# Nanobody edits against a Streptomycetaceae acyl carrier protein

An exposed phenylalanine on a helix is the most distinctive feature of this site: a broad aromatic face that a binder can cover with side chains of its own. The target is an acyl carrier protein from Streptomycetaceae, possibly one domain of a longer chain. Proteins of this family carry growing acyl chains between enzymes.

Target sequence: MTDTDHEALIRLVCQVVRLMAPQQPRAVRPADRLVGDLGFHSLALVEMSFTLEGLFSLDEMAMEDARRIVRVQDIADLVREAIEEGAGQMPSDDDLSDLAERYGTVWEPVS

The binder is a nanobody, numbered here sequentially along the chain shown, not by an antibody scheme.

Starting binder sequence: DVQLVESGGGLVQPGGSLRLSCAASESISSVFASAWYRQGPGEQRELVAVILANGKTFYADSVKGRFTISRDNAKNMVYLLMSNLRPEDTAVYYCNRNPLNPWGQGTQVTVSS

The phenylalanine is target Phe50. Around it lie greasy residues (Leu43, Val46, Leu55), acids (Glu47, Glu53, Asp95) and one basic residue, Arg102. In the starting model, binder Ala33, Asn96 and Pro99 covered Phe50. Val50 and Phe58 sat against Val46, while Leu47 lay on Leu43 and Glu47. Tyr37 hydrogen-bonded to Glu47, Leu100 rested on Leu55 and Asp95, and Trp103 lay against Arg102. The backbones of Pro99 and Asn101 also hydrogen-bonded to Arg102.

All structures and effects described here were computed, and no experiment has checked them. The baseline is the best design so far; an edit joined it only if the variant was predicted to bind better.

## Phe58Arg

With Phe58Arg in place, the binder was predicted to underperform the baseline by a wide margin. Phe58, in CDR2, had rested on the target's Val46. The arginine variant gave no dependable model of the complex, so its new contacts could not be read. A likely reason is that a charged side chain was a poor replacement for an aromatic ring against greasy valine. The baseline kept Phe58.

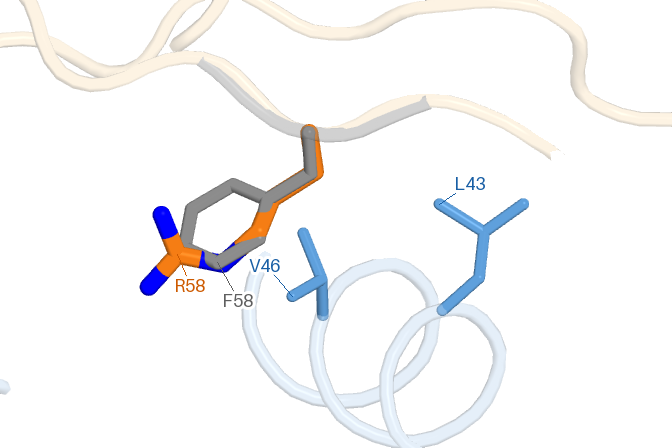
Phe58Arg laid onto the baseline's pose, with the old side chain in gray, the new one in orange and target Leu43 and Val46 in blue. Throughout, dashed lines are the polar contacts of just the one model drawn; the discussion ignores those that don't recur across predictions.

## Val31Arg

Carrying Val31Arg, the binder was probably no different from the baseline in predicted binding. Position 31, in CDR1, lay at the edge of the interface, where valine only grazed the target's Glu53. Arginine could in principle pair with that acid, but the model showed no more than the same marginal contact. With so little altered at the interface, a neutral prediction was unsurprising. Val31 stayed.

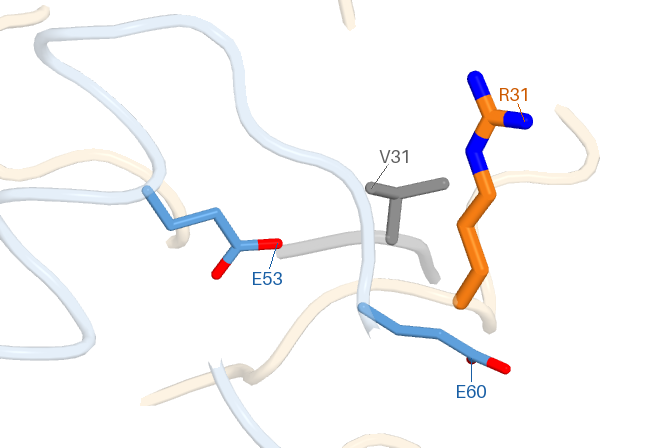
Val31Arg in CDR1, shown with target Glu53 and Glu60.

## Phe58Tyr

Were the binder to take on Phe58Tyr, the predicted result would be no real change in binding. This edit returned to the CDR2 position facing Val46. Tyrosine kept the aromatic ring and added a hydroxyl, and the contact with Val46 survived. The ring was probably what mattered here, since the hydroxyl made no recorded contact of its own. The baseline was left with phenylalanine.

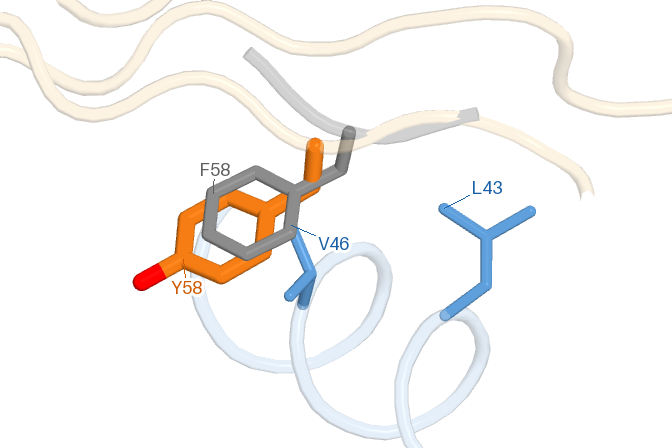
Phe58Tyr in CDR2, shown with target Leu43 and Val46.

## Leu100Ile

Carrying Leu100Ile, the binder was, in relation to the baseline, essentially unchanged in predicted binding. Leu100, in CDR3, had sat against the target's Leu55 and Asp95. Isoleucine held on to Leu55 but lost the contact with Asp95. The two side chains are equally greasy and similar in size, which probably explains why the swap was tolerated. Leu100 remained in the baseline.

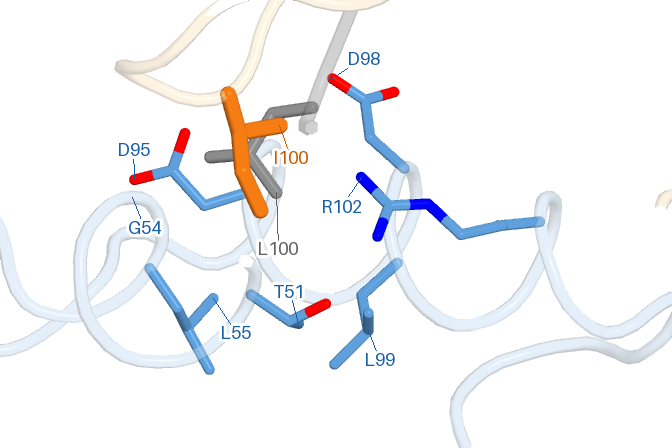
Leu100Ile in CDR3, shown with target Thr51, Gly54, Leu55, Asp95, Asp98, Leu99 and Arg102.

## Leu100Asn

Introducing Leu100Asn into the binder was predicted to lower its affinity for the target sharply. At the same CDR3 position, the edit replaced a greasy side chain with a polar amide. The modelling could not settle on a trustworthy complex, so no new contacts can be described. Asparagine was probably too polar to replace leucine beside Leu55. The baseline did not change.

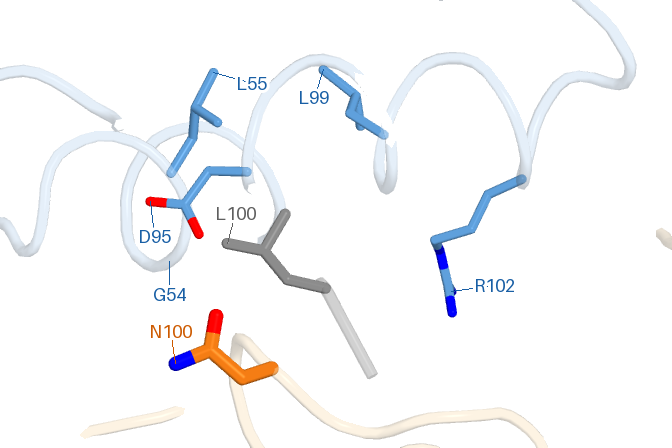
Leu100Asn laid onto the baseline's pose, shown with target Gly54, Leu55, Asp95, Leu99 and Arg102.

## Phe32Pro

With Phe32Pro in place, the binder was predicted to match the baseline. Phe32, in CDR1, had made only slight contact with the target's Glu53 and Gly54. Proline sat more firmly against Glu53. Elsewhere, binder Val50 gained a contact with Phe50 while Asn96 lost its own. These shifts may have offset one another, though the contacts alone cannot prove it. Phe32 was retained.

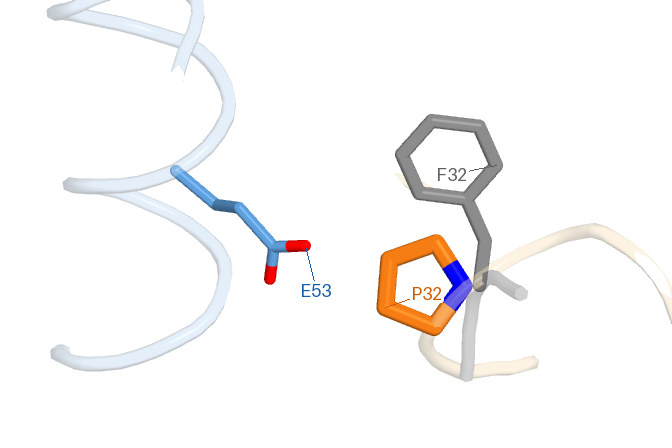
Phe32Pro in CDR1, with the baseline binder laid onto the new pose and target Glu53 shown.

## Phe58Trp

Carrying Phe58Trp, the binder was probably much weaker than the baseline, according to the prediction. Tryptophan is aromatic, like the phenylalanine and tyrosine already tried at this CDR2 position, but larger. The contact with Val46 could not be confirmed, because the model of the complex was unreliable. Excess size is the likeliest problem, given that the smaller rings were accepted. Phe58 stayed in place.

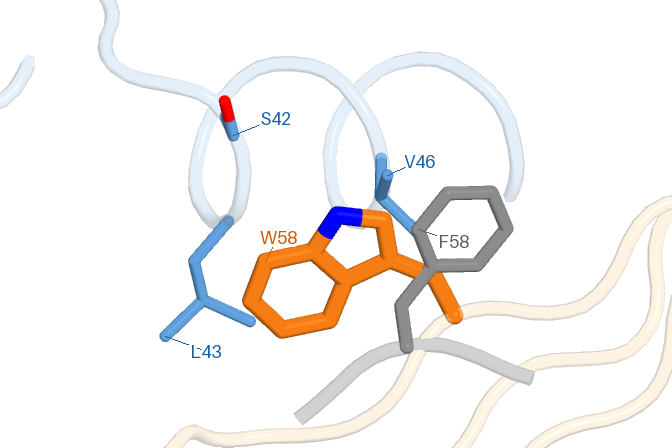
Phe58Trp in CDR2, shown with target Ser42, Leu43 and Val46.

## Leu100Glu

Were the binder to take on Leu100Glu, the predicted result would be a large loss of binding. Leucine's place in CDR3 was beside Leu55 and Asp95, and glutamate brought a negative charge to it. Once again no reliable complex emerged from which to read contacts. Lost greasiness and repulsion from the acidic Asp95 both offer plausible reasons. The baseline still carried Leu100.

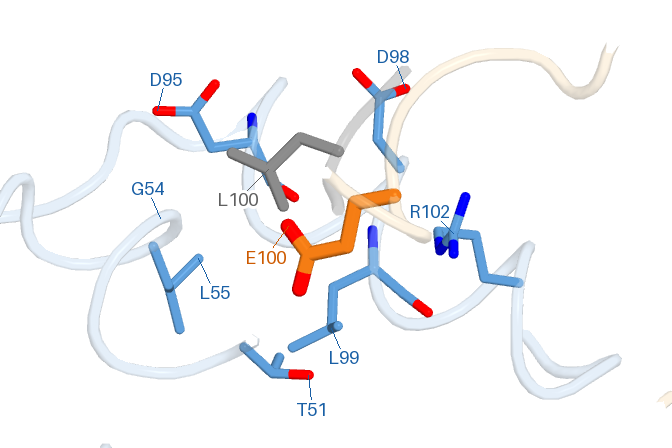
Leu100Glu laid onto the baseline's pose, shown with target Thr51, Gly54, Leu55, Asp95, Asp98, Leu99 and Arg102.

## Phe32Tyr

Carrying Phe32Tyr, the binder was, in relation to the baseline, greatly improved in predicted binding. The CDR1 phenylalanine had only skimmed Glu53 and Gly54. Tyrosine hydrogen-bonded to the target's Ser49 and lay against Ser49, Phe50, Glu53 and Met63. Val50 also gained Phe50 as Asn96 lost it, but the same exchange had accompanied Phe32Pro without any predicted benefit. The gain therefore more likely came from tyrosine's own contacts, which combined an aromatic ring with a polar hydroxyl. Phe32Tyr was carried forward into a new baseline.

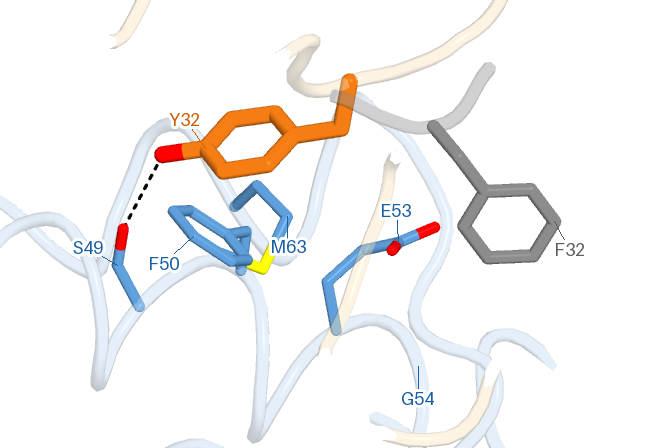
Phe32Tyr in CDR1, shown with target Ser49, Phe50, Glu53, Gly54 and Met63.

## Thr57Ile

Introducing Thr57Ile into the binder was predicted to lower its affinity for the target by a large amount. Thr57, in CDR2, made no steady contact with the target, and neither did isoleucine. The visible change was at a distance: Tyr32 lost its hydrogen bond to Ser49 and its packing against Ser49 and Phe50. How an edit at position 57 caused this is not clear from the contacts. The baseline kept Thr57.

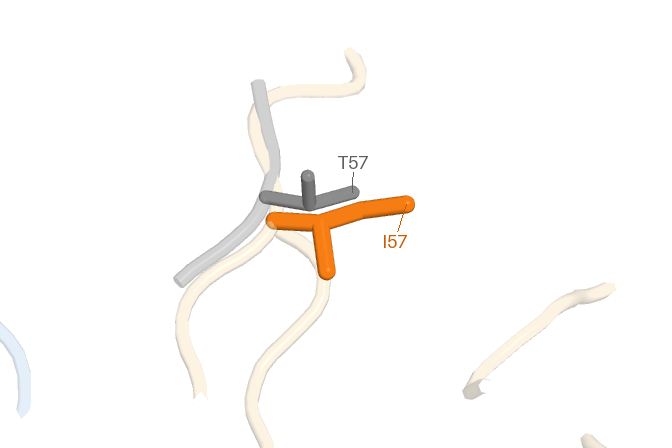
Thr57Ile in CDR2, with no target residue close enough to be drawn.

## Asn98Leu

With Asn98Leu in place, the binder was predicted to underperform the baseline, a plain loss but not an extreme one. Both asparagine and leucine at this CDR3 position lay against the target's Phe50. Two new greasy contacts appeared as well, Val50 with Leu43 and Leu52 with Phe50. Against that, Tyr32 lost Met63 and all its contact with Ser49, including the hydrogen bond. The extra greasy contact apparently did not compensate. Asn98 stayed.

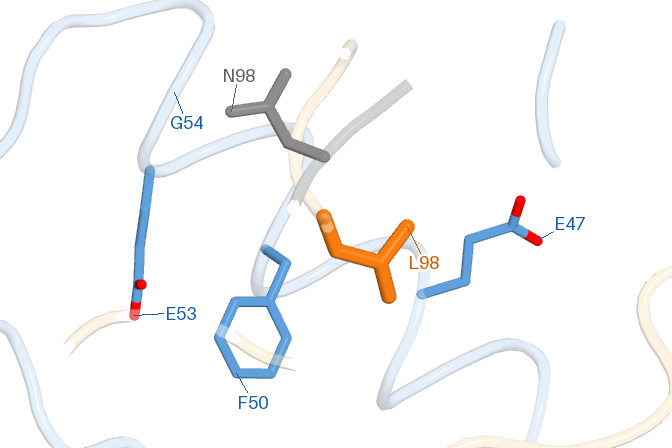
Asn98Leu in CDR3, shown with target Glu47, Phe50, Glu53 and Gly54.

## Pro99Phe

Carrying Pro99Phe, the binder was probably much weaker than the baseline, as predicted. Pro99, in CDR3, had covered Phe50 and Thr51, and its backbone had hydrogen-bonded to Arg102. Phenylalanine reached Thr51, Gly54, Leu55, Leu99 and Arg102, but that backbone bond and the Phe50 contact were gone. Ala53 gained Glu60 and Asn96 gained Phe50, while Tyr32 lost both Ser49 and Phe50. The larger side chain probably disturbed the arrangement that compact proline had allowed. The baseline kept Pro99.

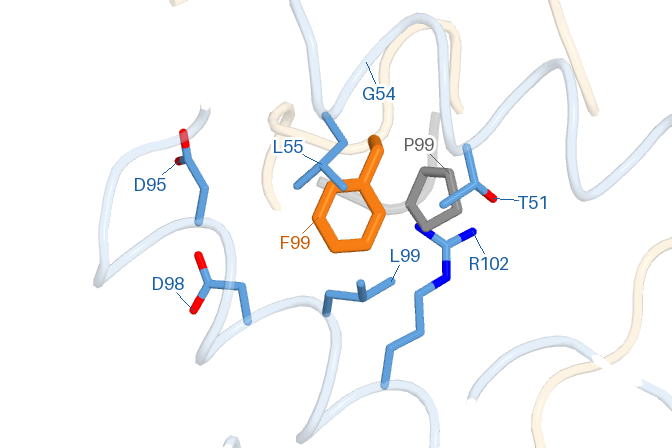
Pro99Phe in CDR3, with the baseline binder laid onto the new pose and target Thr51, Gly54, Leu55, Asp95, Asp98, Leu99 and Arg102 shown.

## Leu52Phe

Were the binder to take on Leu52Phe, the predicted result would be a large loss of binding. Leu52, in CDR2, had only grazed the target's Val46. Phenylalanine settled against Val46, Ser49 and Phe50, which looks like a gain in isolation. Yet Tyr32 lost its hydrogen bond to Ser49 and its packing there. The bulkier ring may have taken space that Tyr32 needed. Leu52 remained.

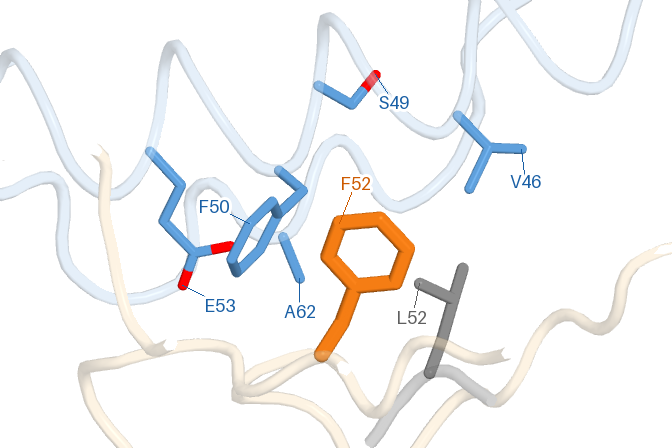
Leu52Phe in CDR2, shown with target Val46, Ser49, Phe50, Glu53 and Ala62.

## Asn101Arg

Carrying Asn101Arg, the binder was, in relation to the baseline, severely impaired in predicted binding. Asn101, in CDR3, had been at the fringe of the target's Arg102. The new arginine made no lasting contact, and Tyr32 lost Ser49 and Phe50. Repulsion between two positive charges, the binder's Arg101 and the target's Arg102, is a reasonable explanation. The baseline stayed with asparagine.

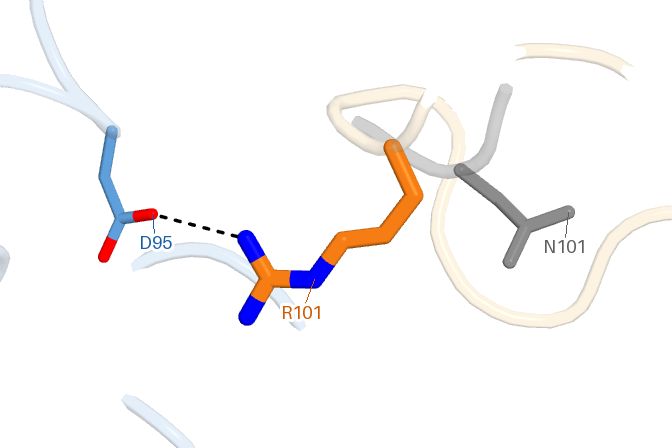
Asn101Arg in CDR3, shown with target Asp95.

## Tyr32Thr

Introducing Tyr32Thr into the binder was predicted to lower its affinity for the target sharply. In the baseline, Tyr32 hydrogen-bonded to Ser49 and lay against Ser49, Phe50, Glu53 and Met63. Threonine kept a hydroxyl but had no ring, and it made no steady contact with the target. Asn96 recovered Phe50, which evidently was not enough. A small polar side chain probably could not fill tyrosine's place. Tyr32 was kept.

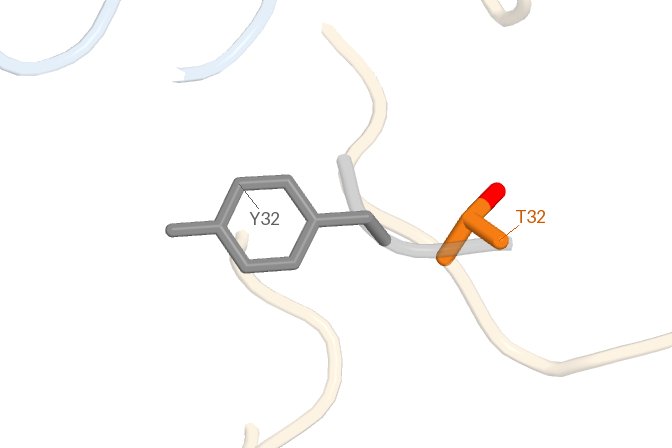
Tyr32Thr in CDR1, with the baseline binder laid onto the new pose and no target residue close enough to be drawn.

## Pro99Leu

With Pro99Leu in place, the binder was predicted to underperform the baseline by a wide margin. Leucine held Thr51 and preserved the backbone hydrogen bond to Arg102, and it added side-chain contacts with Arg102 and Tyr103. It lost Phe50, however, as did Tyr32, which also gave up Ser49. Since the backbone bond survived, its loss cannot be the common cause of both failed predictions at this position. Greater bulk than proline fits both. Pro99 stayed.

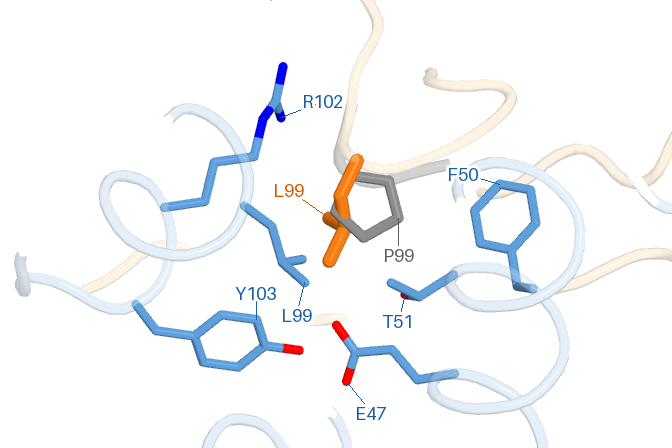
Pro99Leu in CDR3, shown with target Glu47, Phe50, Thr51, Leu99, Arg102 and Tyr103.

## Tyr59Lys

Carrying Tyr59Lys, the binder was probably much weaker than the baseline, by prediction. Tyr59, at the edge of CDR2, had only a glancing contact with the target's Leu43, and lysine's was no firmer. The difference again appeared at Tyr32, which lost its hydrogen bond to Ser49 and its packing on Ser49 and Phe50. The local contacts do not explain why. The baseline kept Tyr59.

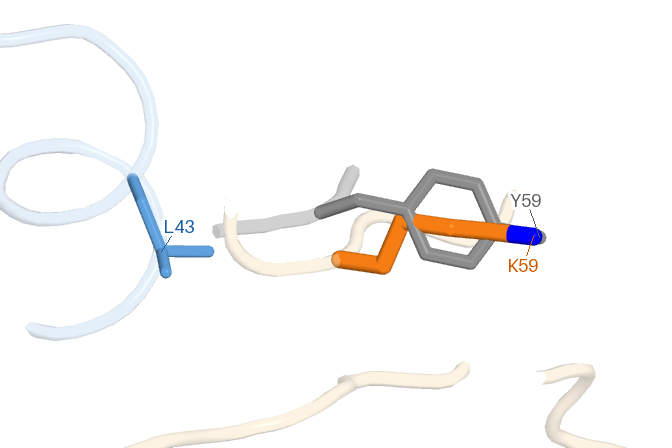
Tyr59Lys in CDR2, shown with target Leu43.

## Ser34Met

Were the binder to take on Ser34Met, the predicted result would be a clear improvement in binding. Position 34, in CDR1, had no steady contact with the target before or after the edit. What appeared instead was a salt bridge between the binder's Arg97, in CDR3, and the target's Glu53. Those opposite charges suit each other, but how methionine favored the pairing is not evident. Ser34Met was carried forward alongside Phe32Tyr.

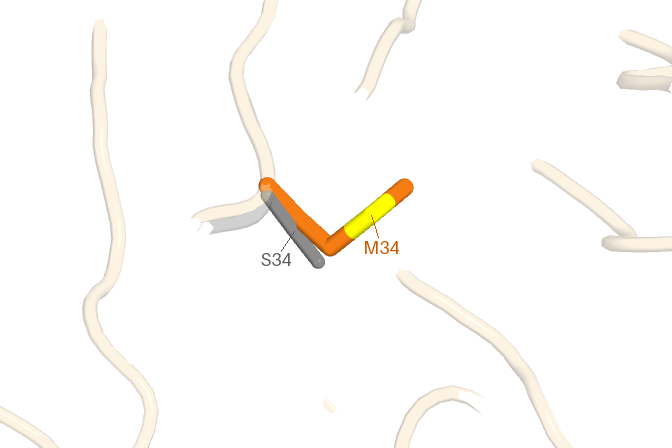
Ser34Met in CDR1, with no target residue close enough to be drawn.

## The final design

The best design overall carried Phe32Tyr and Ser34Met, and its predicted binding was far better than that of the starting binder.

Final binder sequence: DVQLVESGGGLVQPGGSLRLSCAASESISSVYAMAWYRQGPGEQRELVAVILANGKTFYADSVKGRFTISRDNAKNMVYLLMSNLRPEDTAVYYCNRNPLNPWGQGTQVTVSS

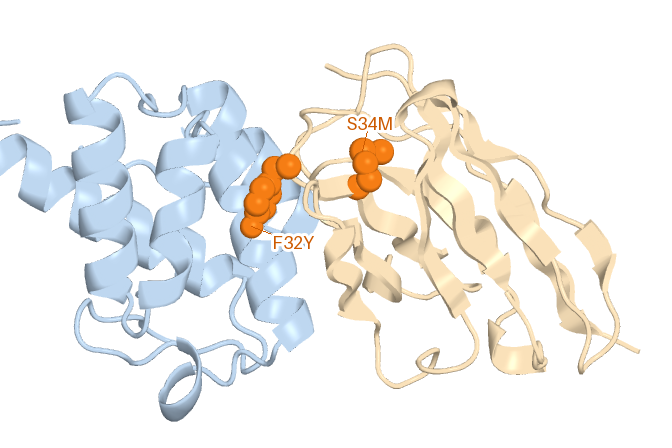
The whole final complex, with the target in pale blue, the binder in pale orange and the side chains that differ from the start as orange spheres.

## What this target wants from a binder

The predictions favor a tyrosine at position 32, where an aromatic ring and a hydroxyl together engaged Ser49, Phe50, Glu53 and Met63. Phenylalanine, proline and threonine there all lacked that full set of contacts. Many of the weaker variants also lost part of it, so the predictions favor checking Tyr32 after any edit, even a distant one.

Position 58 was predicted to suit a phenylalanine or tyrosine against Val46, but not a charged arginine or a larger tryptophan. Position 100 favored a greasy, branched side chain near Leu55; polar asparagine and acidic glutamate were both predicted to be costly. At position 99, compact proline was preferred to leucine or phenylalanine, even though those made new contacts. Asn98 was preferred to leucine, and Leu52 to phenylalanine, so added greasy contact alone was a poor guide.

Charge needs care on both sides of the site. Near Glu53, a positive side chain is favored if it can reach, as Arg97 did in the final model; Arg31 did not. Near Arg102, another positive charge is best avoided, and the binder's Arg45 already lay close to it. Thr57 and Tyr59 are best left alone, although the contacts do not show why. Ser34Met looks worth keeping, with its mechanism still open.